# Designing a minibinder against an AMP-binding enzyme C-terminal domain-containing protein from Pseudomonadota

Target: MIISGGYNVYPKEVEDILNELNQIDETAVFGIPDNDLGERVAAAIVMVKNEQFNQVEIETFVNNKLARYKQPRRYVVLDSLPRNTMGKVQKNELRSKFSRP

Starting binder: SLINYLELSDEEIIEKFEKYFKAFEKGDKNGFIKAFNMLFQLAEDDNELKDRATDLLISFQKEEKKGNAKKVRGKLKENMMEIIEEAIKKRQ

Backbone model:
Amino acid sequence: MIISGGYNVYPKEVEDILNELNQIDETAVFGIPDNDLGERVAAAIVMVKNEQFNQVEIETFVNNKLARYKQPRRYVVLDSLPRNTMGKVQKNELRSKFSRP
Amino acid sequence: SLINYLELSDEEIIEKFEKYFKAFEKGDKNGFIKAFNMLFQLAEDDNELKDRATDLLISFQKEEKKGNAKKVRGKLKENMMEIIEEAIKKRQ
């Protein structure tokens, strides 16, 4: 659970919306520190092979489906998501790597 | 991204923005998309500029849905240029 601007944001709800986009292969939603919000919602995106990241397109889709406070305020494009030996996405590594502005 | 606006000169950034926005004013939706994706890329290291860019996109799309796109287009251009100029200054 992410707390952004005093609102509870559940990463799975945001991830489920992002995964509706056929150009996205994998996504992980996590909170990073923010001076104004406490936390800001961030999304790590792995694009389907040969698909180009288009932030306008993704934000337009998300804006039609989620309230503004749930929407990612930072997008990071990765070749793959970090996983442990059990195959679980390591959101602690994502938070550590991308917590700087 | 195949386009890296961060490697362009200040003058090249401004020239491309003007070209994209002019194309948008003539009805080319790709001009709008390119102008905003440039804005997002230029703002990538600044949370305040990123939030302002997203808020402009959302606000314009609401007005567009109401049929007010032409009415608000001039102010949109001004607000986007302010973000571009601020991003350019910060990279100096």
């Amino acid at each position: 659970m992410i707390i952004s601007g005093g609102y509870n944001v559940y990463p799975k709800e945001v991830e489920d919306i992002l995964n509706e986009l056929n150009q996205i292969d994998e996504t992980a939603v996590f909170g990073i520190p923010d001076n104004d919000l406490g936390e800001r919602v961030a999304a790590a995106i792995v694009m389907v092979k040969n698909e180009q990241f288009n932030q306008v397109e993704i934000e337009t889709f998300v804006n039609n489906k989620l309230a503004r406070y749930k929407q990612p305020r930072r997008y990071v494009v990765l070749d793959s998501l970090p996983r442990n030996t059990m195959g679980k996405v390591q959101k602690n590594e994502l938070r550590s790597k991308f917590s700087r502005p | 991204s195949l386009i890296n606006y961060l490697e362009l000169s200040d003058e090249e950034i401004i020239e491309k923005f003007e070209k994209y926005f002019k194309a948008f004013e003539k009805g080319d939706k790709n001009g709008f998309i390119k102008a905003f994706n440039m804005l997002f890329q230029l703002a990538e290291d600044d949370n305040e500029l990123k939030d302002r860019a997203t808020d402009l996109l959302i606000s314009f799309q609401k007005e567009e849905k109401k049929g007010n796109a032409k009415k608000v287009r001039g102010k949109l251009k001004e607000n986007m240029m302010e973000i571009i100029e601020e991003a350019i200054k910060k990279r100096q």

All structures and effects on binding here are computed predictions, not measurements.

## 1. L2R, F40V, D51S

Q: Binder L2 touches target Q52, binder F40 covers target Q55, V56 and E59, and binder D51 forms salt bridges with target R40 and R73. What do L2R, F40V and D51S do?

A: They are predicted to destabilize the complex greatly, leaving no reliable placement. Losing both a broad ring and a paired charge may be responsible. The start remains the current lead.

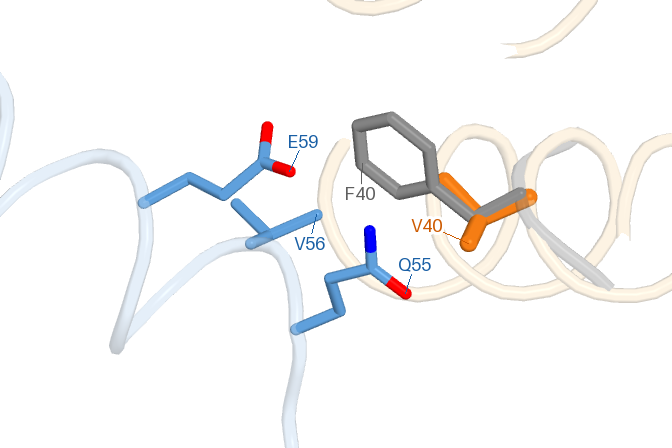
F40V overlaid on the starting pose near target Q55, V56 and E59, with the old side chain gray, the new orange and the target blue. Dashes in these pictures mark polar contacts in a single prediction; the text counts only contacts that most of the models share.

## 2. L2R, F40H, D45E, N47K

Q: Binder D45 grazes target P101, and binder N47 rests against target R40. How do D45E and N47K fare alongside L2R and F40H?

A: The variant comes out far behind in the prediction, with an uncertain pose. Lysine beside an arginine could be repelled, though no edit is tested alone.

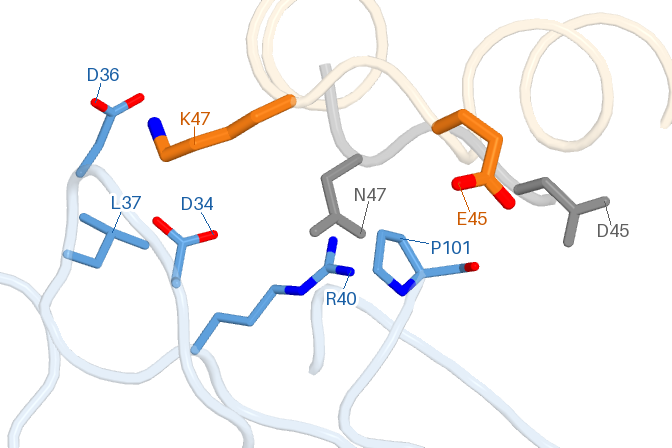
N47K and D45E near target D34, R40 and P101.

## 3. N37F, F40M, I58E

Q: Binder N37 hydrogen-bonds to target N54 and the backbone of Q55 and V56, while binder I58 touches target N63 and R68. What follows from N37F, F40M and I58E?

A: Binding is predicted to be much weaker, and no dependable pose emerges. Phenylalanine cannot make asparagine's hydrogen bonds, but either other edit could also matter.

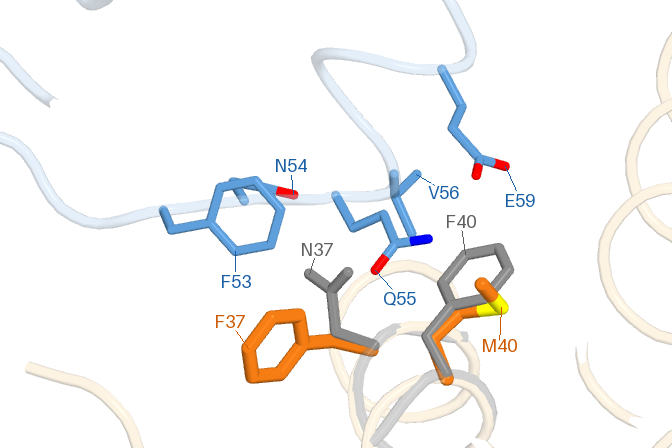
N37F and F40M overlaid on the starting pose beside target N54, Q55, V56 and E59.

## 4. L2N, I33P, N47D, E48D

Q: Binder I33 brushes target N54 and V56, and binder E48 has no lasting partner. What happens when I33P and E48D join L2N and N47D?

A: The variant falls far behind in the prediction and cannot be placed reliably. Proline may disrupt the binder's second helix, masking whatever the other edits do.

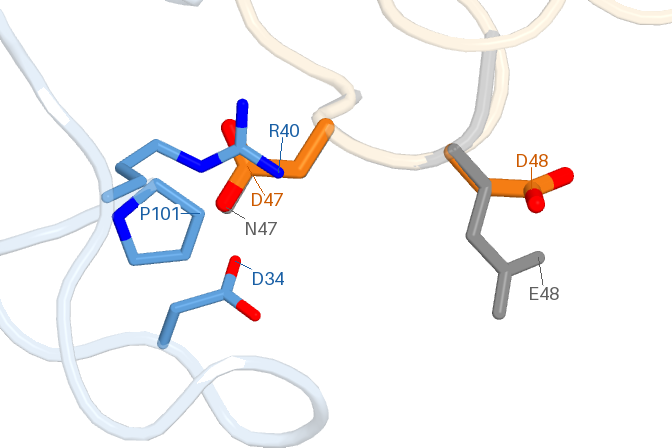
N47D and E48D overlaid on the starting pose near target D34, R40 and P101.

## 5. F36L, N37P, N47E, T54Y

Q: Binder F36 contacts target V56, while binder T54 hydrogen-bonds to target E59 and touches R68. What about F36L, N37P, N47E and T54Y?

A: The complex is predicted to be strongly destabilized, with no clear pose. Another helical proline is a suspect, as is tyrosine's bulk.

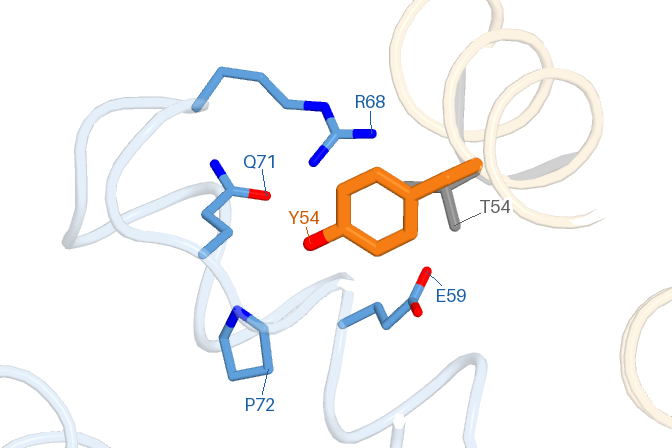
T54Y overlaid on the starting pose among target E59, R68, Q71 and P72.

## 6. T54I

Q: What does T54I do alone, replacing the binder threonine that hydrogen-bonds to target E59?

A: It is predicted to bind far more weakly, again without a trustworthy pose. In this setting, the design may depend on the hydroxyl or lack room for isoleucine. The start is still the current lead.

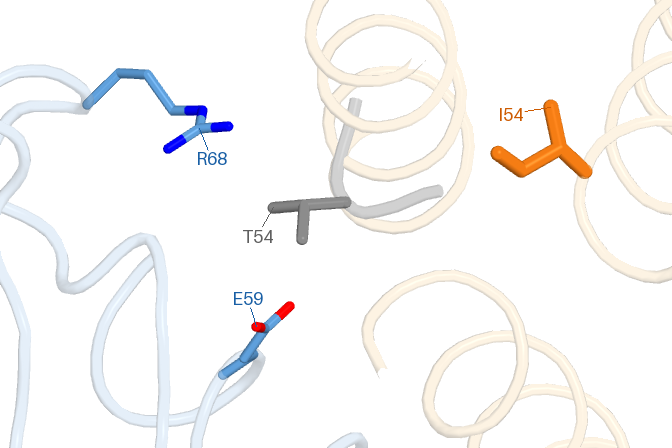
T54I overlaid on the starting pose beside target E59 and R68.

## 7. L2Y, E44Q, N47D, T54V

Q: Binder E44 has no steady partner, while binder L2, N47 and T54 meet target Q52, R40 and E59, respectively. How do L2Y, E44Q, N47D and T54V fare?

A: They are predicted to stabilize the complex, and all four enter the current lead. Binder D47 forms salt bridges with target R40 and R74, plausibly outweighing its closeness to target D34. Binder Y2 only skims target Q52, and binder Q44 remains unpartnered. Binder V54 lies against target E59, so the hydroxyl is dispensable here.

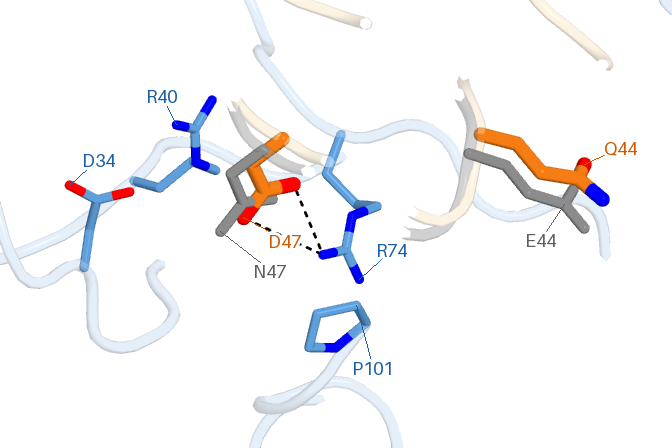
N47D and E44Q near target D34, R40 and R74.

## 8. L57M

Q: Binder L57 sits against target V56. What does L57M change?

A: The variant is predicted to bind much more tightly and becomes the current lead. Binder M57 reaches target V56, E59 and T60, and the pose shifts. Binder Y2, F32 and I33 now meet target V77, V56 and N54, respectively, while binder N37 releases target N54 and V56. Flexible methionine may let the helices settle into a better fit.

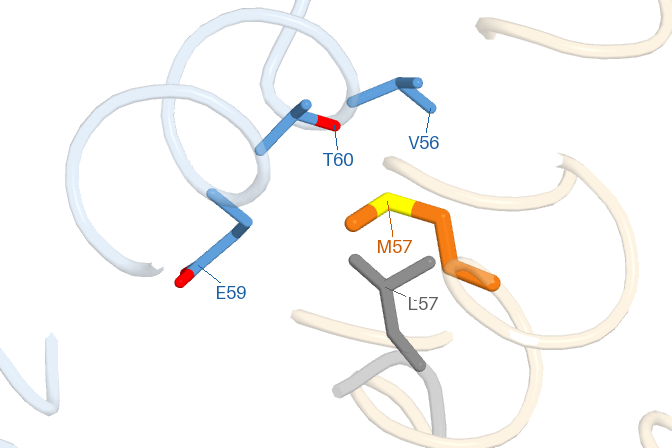
L57M beside target V56, E59 and T60.

## 9. K34N, K50Y, M57L, Q61L

Q: Binder K50 pairs with target E59 and hydrogen-bonds to the backbone of P72 and R73. Binder K34 grazes target Q52, and binder Q61 hydrogen-bonds to target T60. What do K34N, K50Y, M57L and Q61L bring?

A: The prediction puts them far behind. Binder Y50 hydrogen-bonds to target Q55 and touches R73 and R74, but binder L61 cannot hydrogen-bond to target T60. The salt bridges from binder 50 to target E59 and binder D47 to target R40 also vanish. These polar losses may add up.

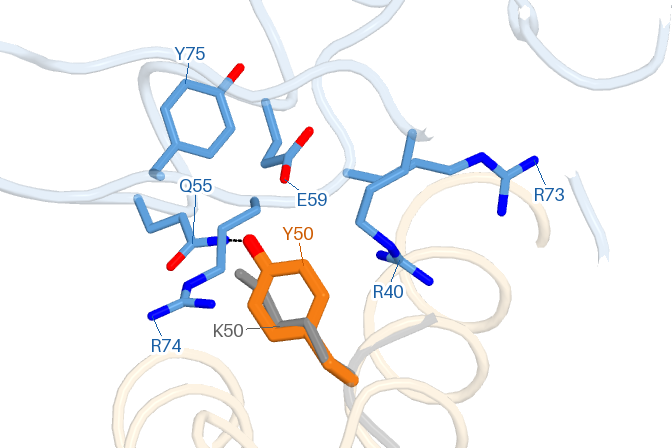
K50Y near target Q55, E59, R73 and R74, with the old binder overlaid on the new pose.

## 10. F32M, D45Y, Q61L

Q: Binder F32 leans on target V56, binder D45 brushes target R40 and R100, and binder Q61 bonds to target T60. What about F32M, D45Y and Q61L?

A: A large destabilization is predicted, with no credible pose. Q61L recurs from variant 9, but losing a ring or an acid near arginines could matter as much.

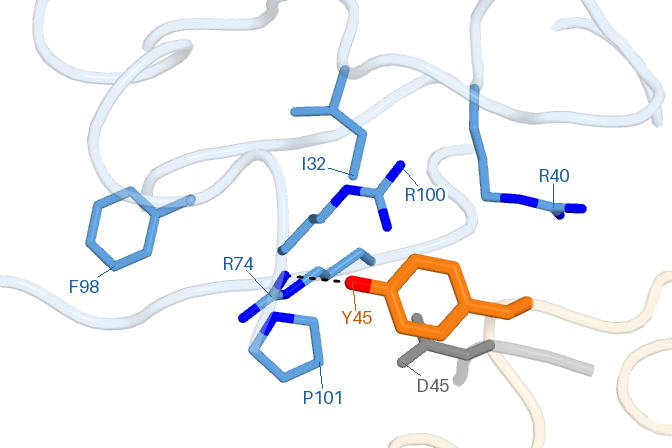
D45Y near target R40, R74 and R100.

## 11. Q44N, D47N, Q61M

Q: Binder Q44 has a backbone hydrogen bond with target R40 and touches R74, while binder D47 pairs with target R40 and R73. What follows from Q44N, D47N and Q61M?

A: Much weaker binding is predicted. Binder N47 and M61 still touch target R40 and T60, but without salt bridges or a hydrogen bond, and binder N44 merely skims target Y75. The pose shifts, shedding the contacts that binder Y2, F32 and I33 gained in variant 8. Neutralizing D47 is a plausible contributor.

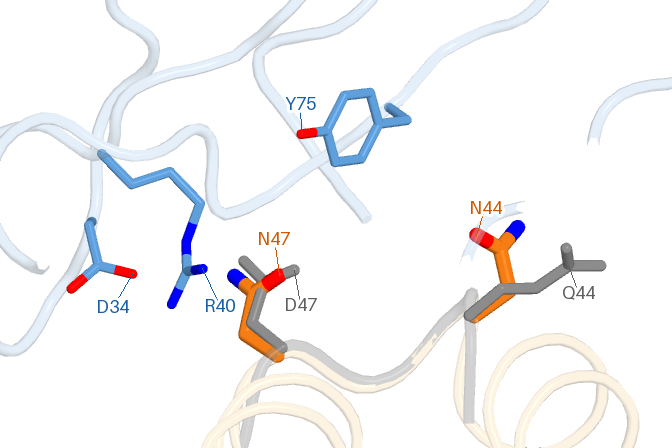
D47N and Q44N near target D34, R40 and Y75, with the old binder overlaid on the new pose.

## 12. K50Y, V54I, M57L

Q: Binder K50 pairs with target E59, binder V54 grazes target E59 and N63, and binder M57 spans target V56, E59 and T60. How do K50Y, V54I and M57L fare?

A: They come out ahead in the prediction and pass into the current lead. Binder Y50 hydrogen-bonds to target Q55 and E59 and lies against E59 and R73. Binder I54 reaches target R68, while binder L57 keeps only target V56.

Context evidently matters, since I54 fared poorly in variant 6, as did Y50 with L57 in variant 9. Unlike the latter, this design has I54 and retains K34 and Q61. Tyrosine's hold on target E59 may make methionine's reach unnecessary.

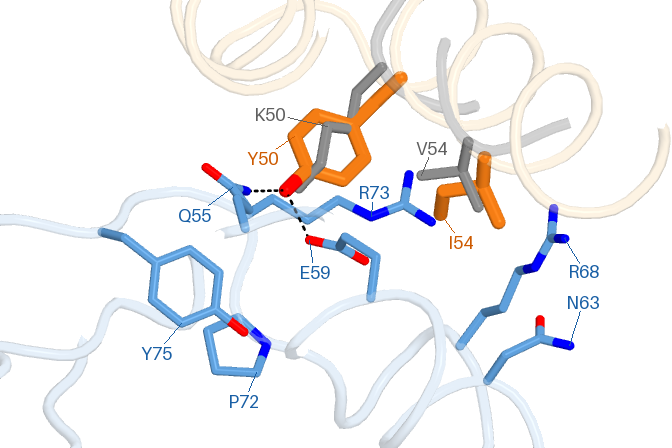
K50Y and V54I among target Q55, E59, R68 and R73.

## 13. N37Q

Q: Binder N37 now touches target F53 and hydrogen-bonds to the backbone of F53 and Q55. What does N37Q do?

A: Predicted binding is about the same, and the current lead keeps N37. Binder Q37 still touches target F53 but loses the hydrogen bonds. These may matter little, or be offset by new contacts such as binder I33 against target V56.

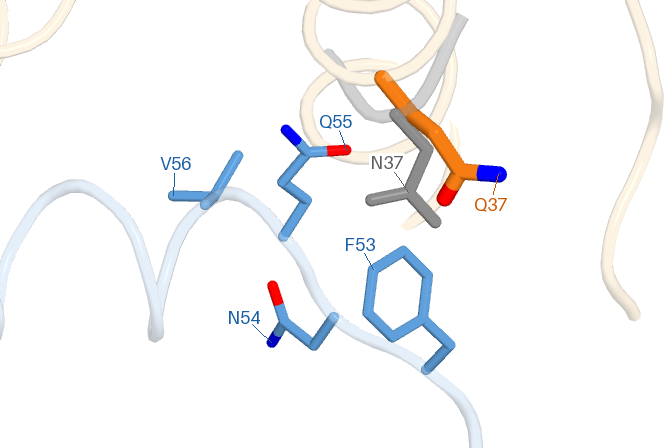
N37Q beside target F53, N54, Q55 and V56.

## 14. F32L, F40L, L57F

Q: Binder F32 and L57 both contact target V56, and binder F40 covers target Q55 and E59. What if F32L, F40L and L57F redistribute the rings?

A: The complex is predicted to be much less stable. Binder L32 loses steady contact, binder L40 meets target Q55 and V56 but not E59, and binder F57 adds no partner. Shape probably matters here beyond hydrophobicity.

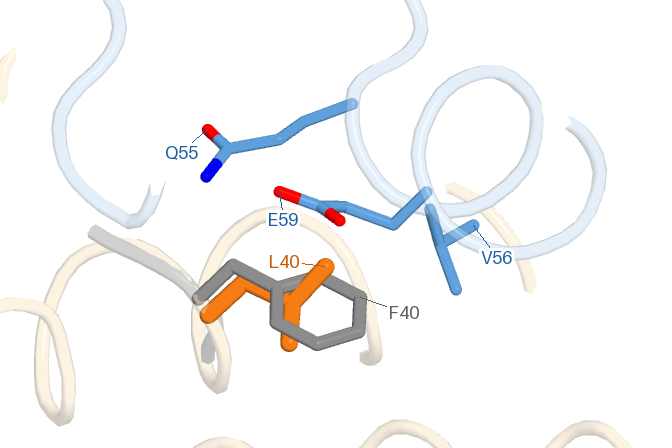
F40L beside target Q55, V56 and E59.

## 15. F32W, N37Y, F40T

Q: Binder F32, N37 and F40 line the target's stretch from F53 to E59. What do F32W, N37Y and F40T do?

A: They land far behind in the prediction. Binder W32 and Y37 keep target V56 and F53, respectively, but position 37 loses its hydrogen bonds. Binder T40 hydrogen-bonds to target Q55, yet neither it nor binder Y50 rests against target E59. Threonine may be too small to replace the ring.

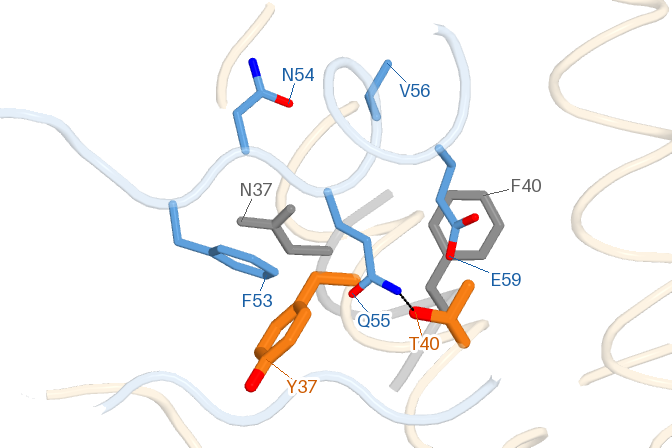
N37Y and F40T near target F53, Q55, V56 and E59.

## 16. N37W, Q44K, D51Y

Q: Binder N37 bonds to the target backbone, binder Q44 touches target R74, and binder D51 pairs with target R68 and R73. What about N37W, Q44K and D51Y?

A: The variant is predicted to bind far more weakly. Binder W37 touches target F53 and Q55 without hydrogen bonds, and binder K44 puts positive charge beside target R74. Binder Y51 touches target R68, but its position's salt bridges are gone, as is one each from binder D45 and D47. Poorer charge matching is a likely cause.

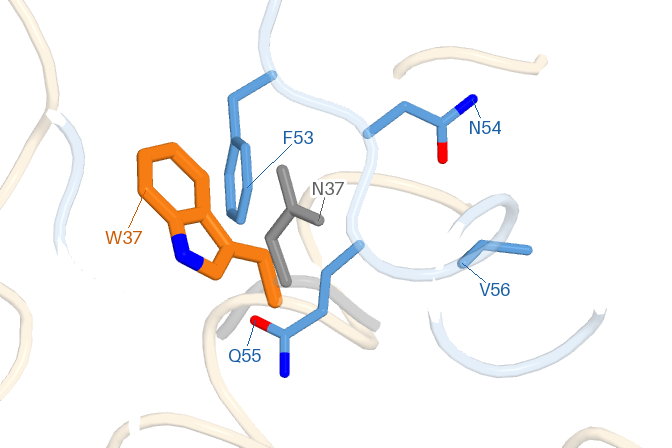
N37W beside target F53, N54, Q55 and V56.

## 17. Y50Q

Q: Binder Y50 hydrogen-bonds to target Q55 and E59 and rests against R73. Can Y50Q do the same job?

A: The edit is predicted to destabilize the complex greatly. Binder Q50 only brushes target Q55 and R73, and the pose shifts, costing binder Y2, F32 and I33 their contacts. The ring's reach and flat face probably brace this arrangement.

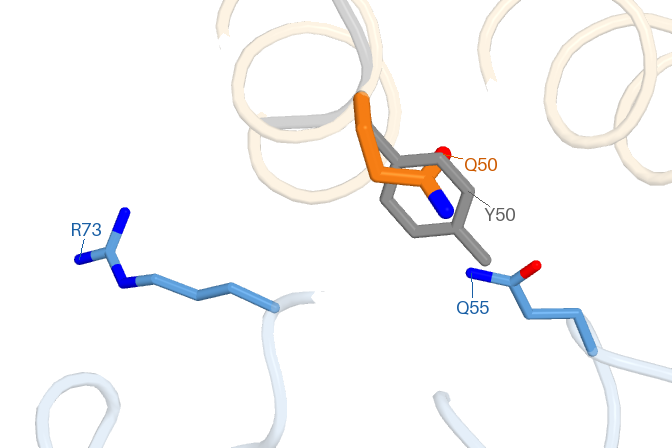
Y50Q near target Q55 and R73, with the old binder overlaid on the new pose.

## 18. Y50D

Q: Binder Y50 lies against target R73, a positive residue. What does Y50D bring?

A: It comes out far behind in the prediction. Binder D50 just grazes target R40, R73 and R74 without forming a salt bridge, and the same three contacts disappear as the pose shifts. Opposite charge apparently cannot replace tyrosine's fit.

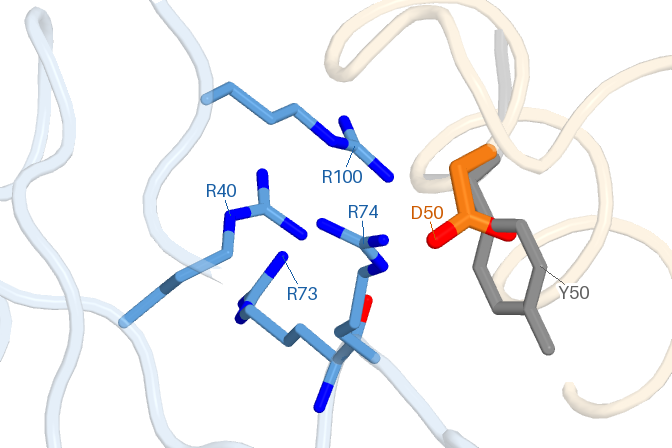
Y50D near target R40, R73 and R74, with the old binder overlaid on the new pose.

## What the predictions favor

Variant 12 is the best overall, carrying L2Y, E44Q, N47D, K50Y and T54I. It is predicted to bind far more tightly than the start.

Final binder: SYINYLELSDEEIIEKFEKYFKAFEKGDKNGFIKAFNMLFQLAQDDDELYDRAIDLLISFQKEEKKGNAKKVRGKLKENMMEIIEEAIKKRQ

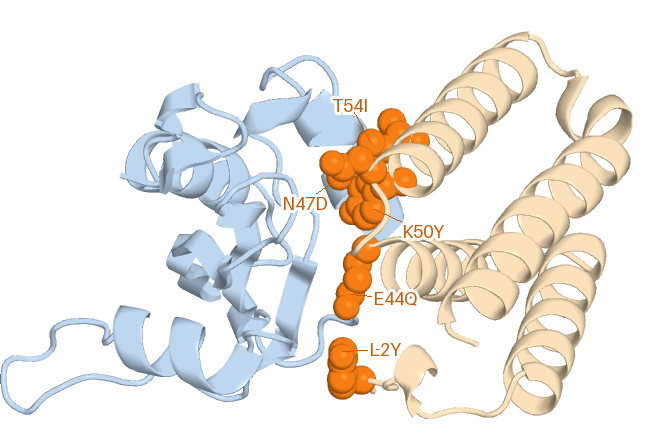
The final complex, with the target pale blue, the binder pale orange and side chains that differ from the start as orange spheres.

The predictions favor acids facing the target's arginines: binder D45 with R74, D47 with R40 and R73, D51 with R68 and R73, and D55 with R68. They also favor hydrophobic cover for target V56 from binder F32, F36 and L57, with binder F40 over target Q55 and E59.

Tyrosine at binder 50 has the most direct support, combining hydrogen bonds to target Q55 and E59 with a ring against R73. Around the edges, binder Y2 meets target V77, binder Q61 hydrogen-bonds to target T60, and binder 37 accepts either asparagine or glutamine. Isoleucine at binder 54 and the choice of leucine or methionine at 57 depend on their neighbors.

Avoid short polar replacements for Y50. On weaker evidence, from combined edits, also avoid helical prolines, positive charges near the target's arginines, removal of the paired acids, and replacement of F32, F40 or Q61.